# Side-chain replacements in a nanobody against a DUF86 protein

The target is a bacterial DUF86 domain-containing protein.

Target sequence: MDAAVIRRKLGHIIASLDGLRPIADLSLVEYRAHFYERKAAERILQEAIEAALDINAHLIAEDGGEIPEDYYGGFVRIGQMGIVGVGLADSLAPSAGLRNRLVHEYEALDDAKVLRAIRTALEVYPRYVQAIEAHLTKAGL

Starting nanobody sequence: QLQLVESGGGLVQAGGSMRLSCAASRNIARDIVGWHRQAPGKQRELVAKIYDESTGYADSVKGRFTISRDNTKNTVYLQMNSLKVEDTAVYYCAASAYRDDPLYWGQGTQVTVSS

A model of the two together, with the target as the first chain:
């Protein structure tokens, strides 16, 4: 396992969370009124989730178990492997569906749900970063 | 939609080598790709997985089998060395799009190791 690849992606998540923090402070009315901030937030959130999905795939590829069928299963698997706590894994797994909606441009996004998801990401993704870093450190990486 | 086509199977003597190929109908650089095998009367088992540079192997094949990929050809390979009779099985390629697509399986290729 190349820990430098994973740590680079953790750095991307951290940078993404820093970019989302001022947006999370907006009210829904303010968020709706600022087109460029909404589009930036949507992309930043998508990229943070995708970095986590990529980290999960690296860890899963090196595990002895089966291939999960989707992104949701990938988060569940990281919890089953003990890399993140089961409760944290359960909190992270809905990111799979969110990522899919952020990518699909044919449906209008619900701005209130996206803003709530930004706030949730700021709560759960720092804990994900800590858990992955602890895992790498424990493995001597 | 993803189609996976395995090739390279056949008859080989114990101690010999063989390389299996799994050709994908689209780019699979962002997929977790694995080789599985099923011997007669046994459950299908994972043999090897690859994502980017990260690889994993079943204990029974470590040091003998190598998984690799060529992204320019959308192909994943399984190099099998020091083959044993117990390696006889149908070998399947599987890929997880790791998105909103289902897990995809190839049709399989027979590997028979004779003593």
């Amino acid at each position: 396992m190349d820990a430098a690849v994973i740590r680079r992606k953790l750095g991307h998540i951290i940078a993404s969370l820093d970019g989302l923090r001022p947006i999370a402070d907006l009210s829904l009315v303010e968020y709706r009124a600022h087109f460029y901030e909404r589009k930036a937030a949507e992309r930043i959130l998508q990229e943070a989730i995708e970095a986590a999905l990529d980290i999960n795939a690296h860890l899963i590829a090196e595990d002895g178990g089966e291939i999960p069928e989707d992104y949701y299963g990938g988060f569940v698997r990281i919890g089953q492997m003990g890399i993140v706590g089961v409760g944290l894994a359960d909190s992270l797994a809905p990111s799979a569906g969110l990522r899919n909606r952020l990518v699909h441009e044919y449906e209008a996004l619900d701005d209130a749900k996206v803003l709530r998801a930004i706030r949730t990401a700021l709560e759960v993704y720092p804990r994900y970063v800590q858990a992955i870093e602890a895992h790498l450190t424990k493995a001597g990486l | 939609q993803l189609q996976l086509v395995e090739s390279g199977g056949g008859l080989v003597q114990a101690g010999g080598s063989m390389r299996l190929s799994c050709a994908a109908s689209r780019n699979i650089a962002r997929d977790i790709v694995g080789w599985h095998r099923q011997a007669p009367g046994k459950q299908r088992e994972l043999v090897a997985k690859i994502y980017d540079e990260s690889t994993g192997y079943a204990d029974s094949v470590k040091g003998r089998f190598t998984i690799s990929r060529d992204n320019t050809k959308n192909t994943v390979y399984l190099q099998m060395n020091s083959l044993k009779v117990e390696d006889t099985a149908v070998y399947y390629c599987a890929a997880s799009a790791y998105r909103d697509d289902p897990l995809y399986w190839g049709q399989g290729t027979q590997v028979t190791v004779s003593s």

All structures and outcomes here come from comparing computed predictions, and none is measured.

## Y51F

The first candidate removes the hydroxyl from binder Y51, a CDR2 residue that hydrogen-bonds to target D54 and lies against helical D54, A57 and H58. The Y51F variant's predicted binding falls far below that of its parent, the starting design. It cannot be placed reliably on the target, which suggests that the starting interface depends on that hydrogen bond.

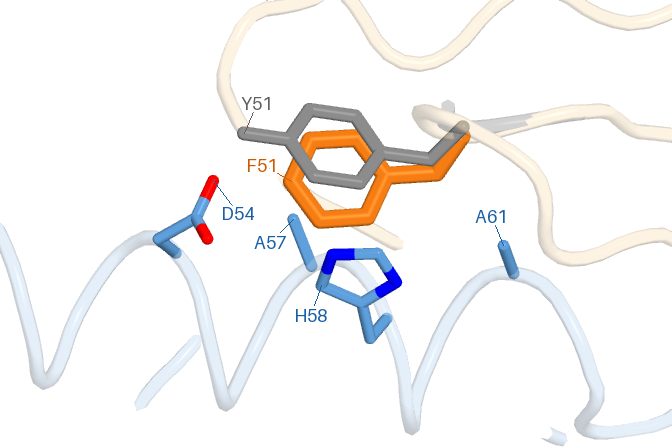
Y51F overlaid on the parent's pose, with the old side chain gray, the new one orange, and target D54, A57, H58 and A61 blue. Each close-up shows one of several predicted models, with close polar atoms joined by dashes; a bond that most other predictions lack is treated as absent in the text.

## S54R

Binder S54, also in CDR2, touches and hydrogen-bonds to target H58 and E62. The S54R form is predicted to grip the target far less tightly. No dependable complex emerges. Arginine could in principle pair with E62, but it is probably too long for a site where serine bonds at close range.

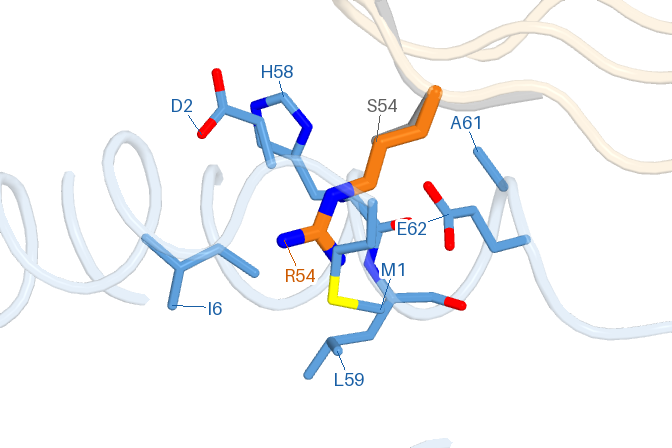
S54R overlaid on the parent's pose, near target D2, H58 and E62.

## S96P

In CDR3, binder S96 hydrogen-bonds to the backbone of target P68. The S96P variant gains predicted affinity and becomes the parent.

Proline trades that bond for contact with target D70 and Y71. Elsewhere, binder R30 forms a salt bridge with target D54, binder R99 is no longer close to the target's own R99, and binder H36 loses its hydrogen bond to target E66. Nonpolar contact with Y71 may explain the gain, though the altered charge pairings could contribute.

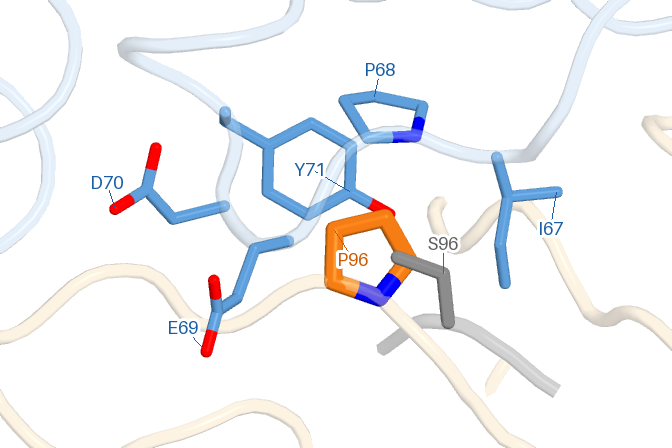
S96P beside target residues I67 through Y71.

## E53T

Binder E53 in CDR2 only grazes target D2, V5 and H58. The E53T variant's modelled binding parallels the parent's, and the replacement is not kept. Threonine finds no lasting partner, so this position seems to contribute little.

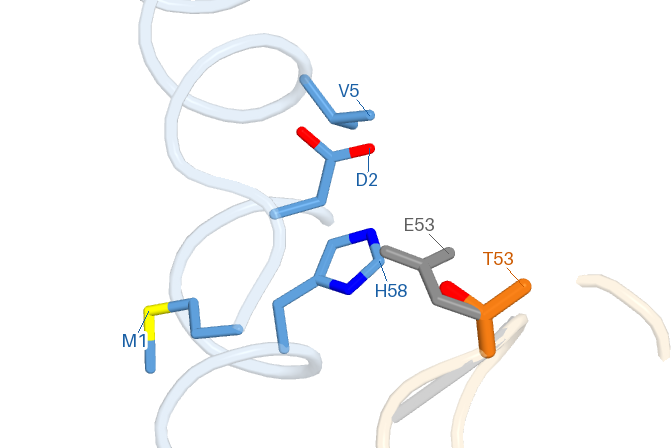
E53T with target M1, D2, V5 and H58.

## R99K

Binder R99 in CDR3 now rests against target N100. The R99K form is expected to hold the target less tightly, so arginine stays. Lysine keeps the charge but makes no persistent contact, although binder H36 regains its bond to target E66. In this parent, arginine's flat guanidinium group may offer a surface that lysine lacks.

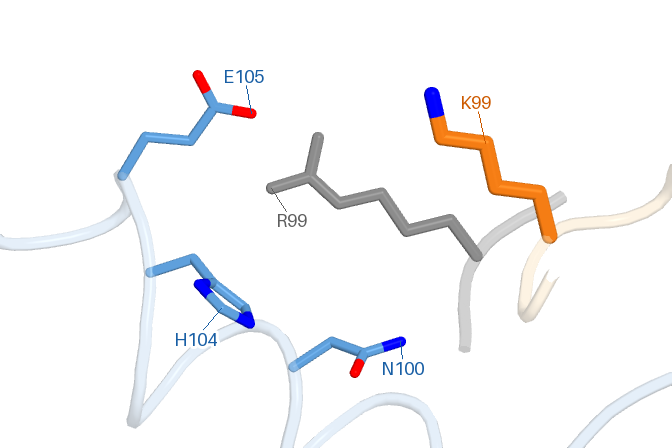
Binder R99K near target N100, H104 and E105.

## P96I

This candidate puts isoleucine in place of binder P96, which touches target D70 and Y71. The P96I variant loses predicted affinity and is set aside.

Isoleucine keeps both contacts and adds target I67 and E69, so touching more residues is no guarantee of improvement. Binder R99 again approaches target R99. Branching next to the backbone may push CDR3 into a less favorable arrangement.

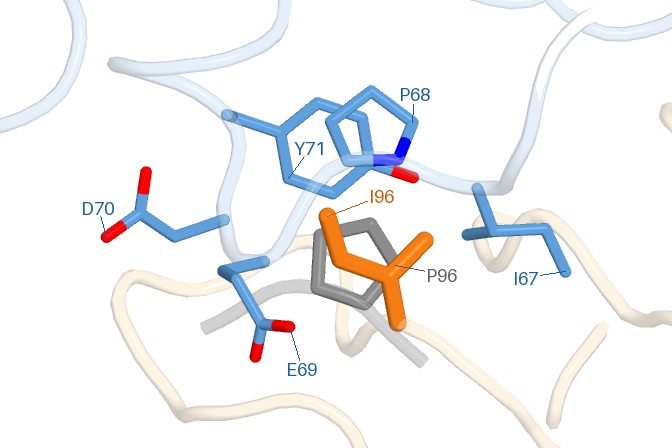
P96I against target I67, E69, D70 and Y71.

## P96L

Leucine now replaces the same binder proline, next to target D70 and Y71. The P96L variant's computed binding outperforms the parent's, and it becomes the new parent.

Leucine touches the same pair. In the binder framework, H36 settles against target E66 and L46 against target G64 and G65, while binder I32 loses contact with target I60. Leucine branches farther from the backbone than isoleucine, which may let it fill the site while the framework meets the target loop.

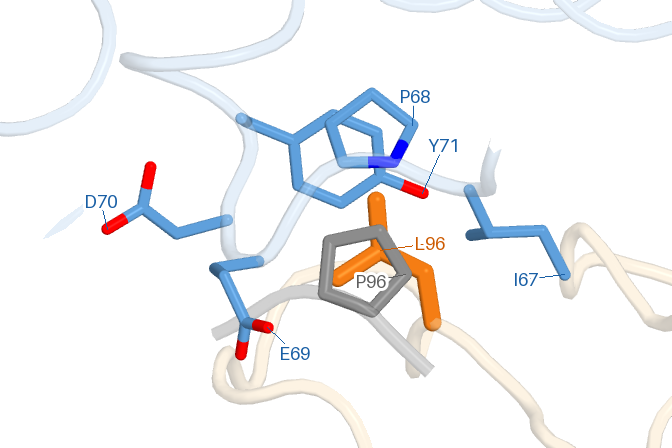
P96L beside target D70, Y71 and the preceding loop.

## Y51F alongside L96

Binder Y51 still hydrogen-bonds to target D54 and lies along D54, A57 and H58. In this parent, the Y51F form is predicted to grip about as tightly, and tyrosine is retained.

The phenyl ring preserves the packing without the hydrogen bond. Binder L46 leaves target G64 and G65, and binder H36 switches to hydrogen bonding with target E66. Perhaps the interface with L96 has enough support elsewhere to spare a hydroxyl that the starting design needs.

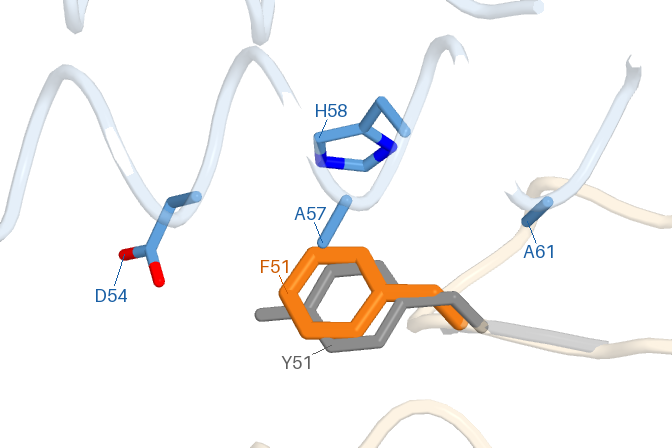
Y51F against target D54, A57, H58 and A61.

## G56M

Binder G56 in CDR2 shares a backbone-to-backbone hydrogen bond with target A61. The G56M variant roughly keeps its predicted affinity and is not carried forward. Methionine loses the bond but reaches target E62 and G64, while several contacts shift elsewhere. The gains and losses plausibly cancel.

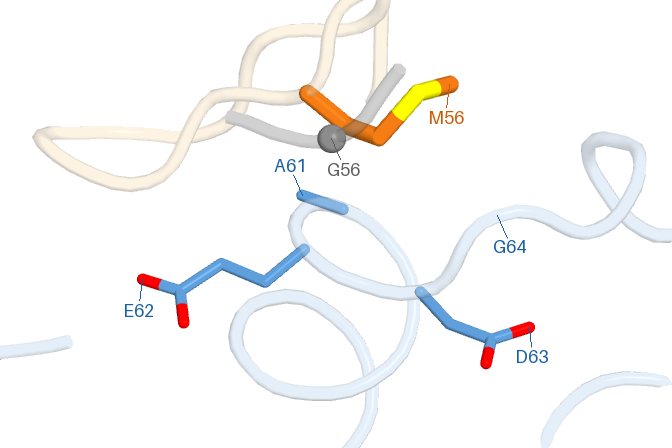
G56M beside target residues A61 through G64.

## T55K

Binder T55 in CDR2 makes only glancing contact with target A61 and E62. The T55K variant's predicted binding matches that of the parent, which stays. Lysine is just as peripheral and forms no salt bridge with E62, so its charge apparently goes unused.

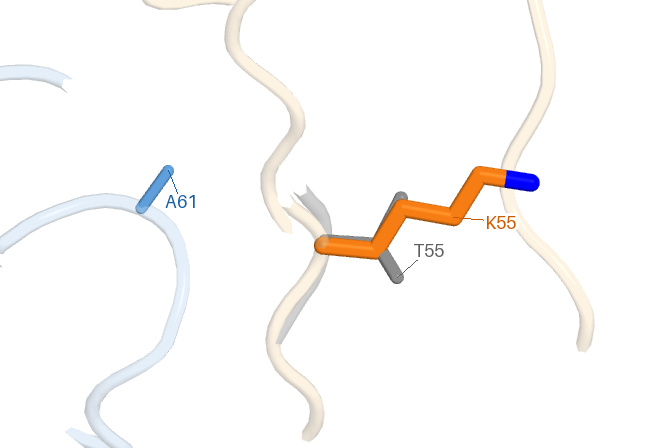
T55K near target A61.

## S54Y

Tyrosine replaces binder S54, the hydrogen-bond partner of target H58 and E62. The S54Y form has a far weaker modelled grip.

The ring still touches both residues but bonds to neither, and tyrosine bonds to target D2 instead. Binder L46 also comes away from target G64 and G65. Together with S54R, this argues for a small polar side chain here.

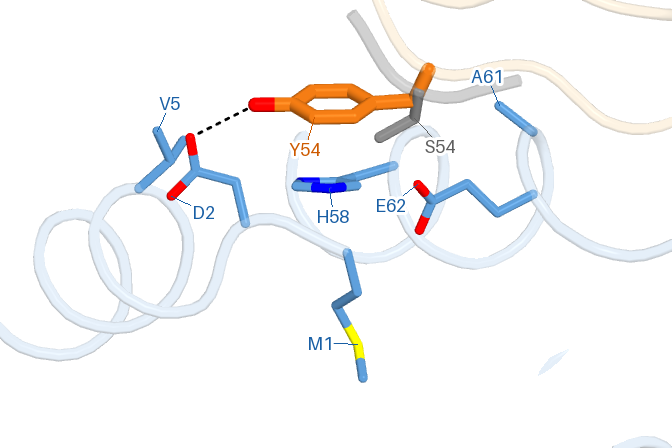
S54Y among target D2, H58 and E62.

## Y51T

This replacement removes the binder Y51 ring from target D54, A57 and H58, along with the hydroxyl that bonds to D54. The Y51T variant suffers a large loss of predicted affinity.

Its position on the target is uncertain. Threonine has a hydroxyl but probably lacks the reach to use it, and since this parent tolerates phenylalanine, the ring appears to matter most.

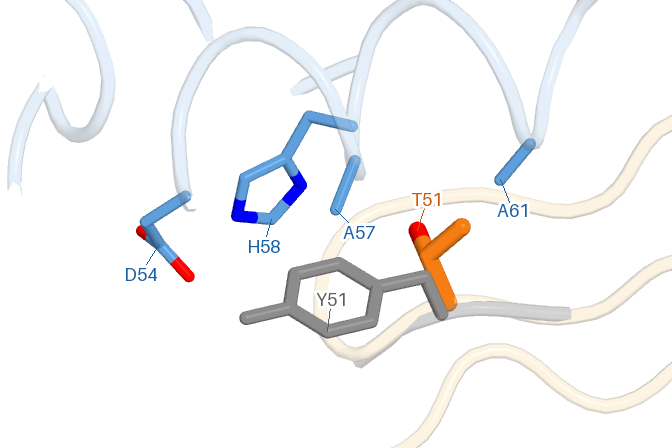
Y51T overlaid on the parent's pose, by target D54, A57 and H58.

## T55R

Arginine replaces binder T55 at the fringe of target A61 and E62. The T55R variant's computed binding is level with the parent's, so threonine remains. Like lysine, arginine hardly engages either residue, suggesting that this position is poorly placed to reach the nearby acid.

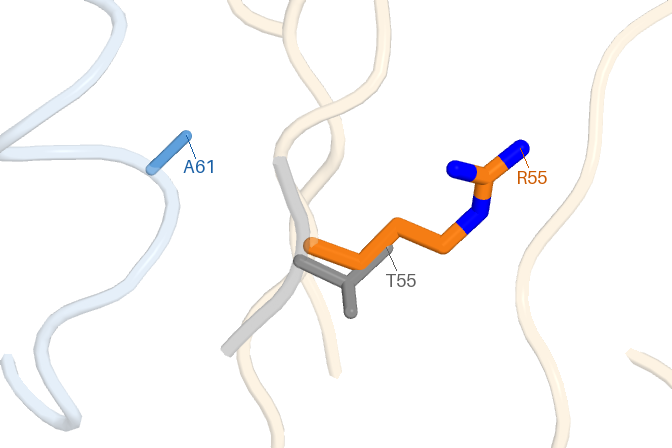
T55R near target A61.

## K49M

Binder K49 in CDR2 hydrogen-bonds to the backbone of target I60, D63 and G65 and forms a salt bridge with D63. It also touches target A61 and I67 and sits near positively charged R77. The K49M form is predicted to grip less tightly and is dropped.

Methionine lies against target I60, A61, E66 and I67 but makes none of the polar bonds. An ammonium group among backbone carbonyls seems worth more than relief from any repulsion by R77.

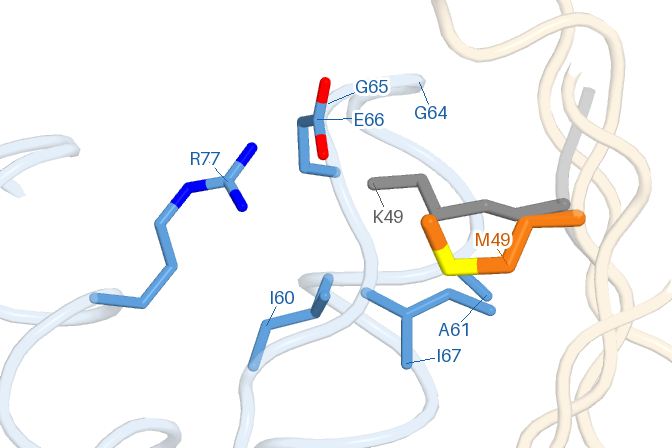
K49M with target I60, A61, G65, E66, I67 and R77.

## R99K alongside L96

In the current parent, binder R99 sits near target R99 and no longer rests on target N100. The R99K variant keeps about the same expected affinity and is not adopted. Lysine merely brushes target Y71 and R99. Arginine has no packing to lose this time, which may explain the difference from the earlier result.

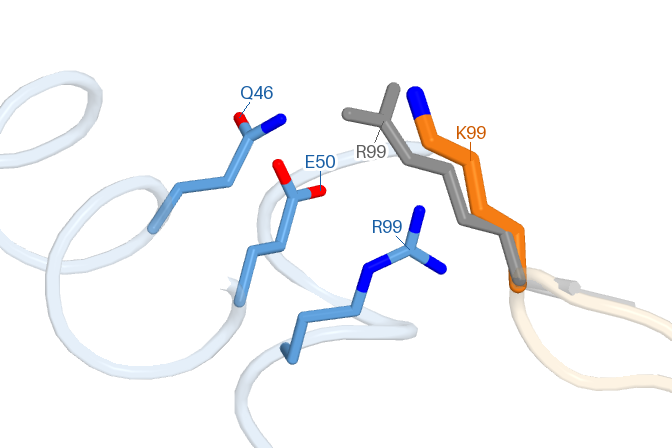
Binder R99K near target Q46, E50 and R99.

## L96K

This candidate puts a charge at binder L96, which leans on target D70 and Y71. The L96K variant's predicted binding underperforms the parent's by a wide margin. There is no trustworthy bound structure to inspect. Despite the neighboring acids, the site probably favors nonpolar contact, and partly burying a lysine would be costly.

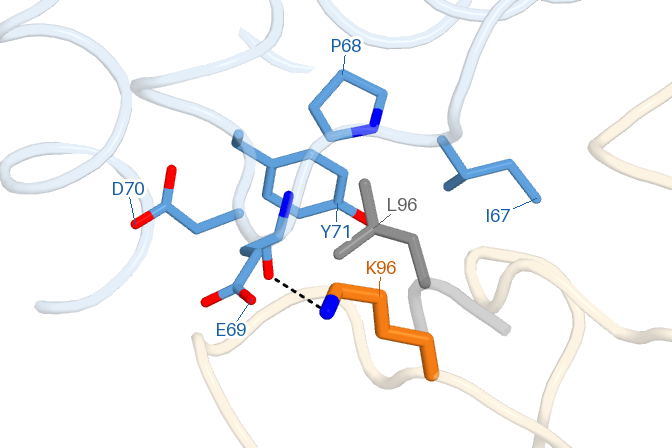
L96K overlaid on the parent's pose, beside target E69, D70 and Y71.

## P102R

Binder P102 in CDR3 only skims target E69. The P102R form is predicted to grip the target far more tightly and is kept.

Arginine itself scarcely meets E69, so its direct contacts do not explain the gain. Elsewhere, binder Y98 gains a hydrogen bond to target E50 and contact with L53, and binder I32 returns to target I60. Removing proline may free CDR3 to reposition Y98, and a positive charge may suit this acidic surface, but the candidate cannot separate these effects.

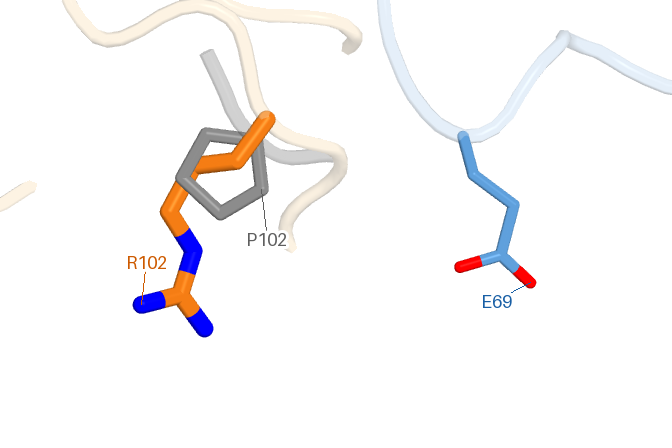
P102R near target E69.

## S96L/P102R and what the target wants

The best design carries S96L/P102R. Its interface is confidently modelled, and its predicted binding is far better than the starting nanobody's.

Final sequence: QLQLVESGGGLVQAGGSMRLSCAASRNIARDIVGWHRQAPGKQRELVAKIYDESTGYADSVKGRFTISRDNTKNTVYLQMNSLKVEDTAVYYCAALAYRDDRLYWGQGTQVTVSS

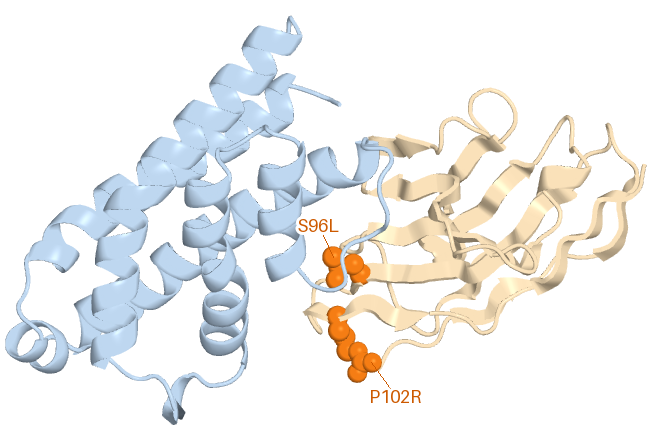
The whole final complex, with the target pale blue, the binder pale orange and the S96L/P102R side chains as orange spheres.

In CDR2, the predictions favor lysine at 49 to bond with the backbone of target I60, D63 and G65, and a small serine at 54 for target H58 and E62. Position 51 wants an aromatic ring against target D54, A57 and H58, with tyrosine the safer choice because phenylalanine is tolerated in only one of the two parents tested.

In CDR3, they favor leucine at 96 against target D70 and Y71, and arginine over proline at 102, with binder Y98 reaching target E50 and L53. In the final model, binder D101 bonds to target Y71 and N100, while binder I32, H36, L46 and L103 line the target loop from G64 to E69. These contacts, like those of Y98, are untested by replacement.

The predictions argue against bulky residues at binder position 54, threonine at 51, methionine at 49, and lysine or isoleucine at 96. Lysine at 99 is at best neutral, and the replacements tried at 53, 55 and 56 bring no predicted benefit.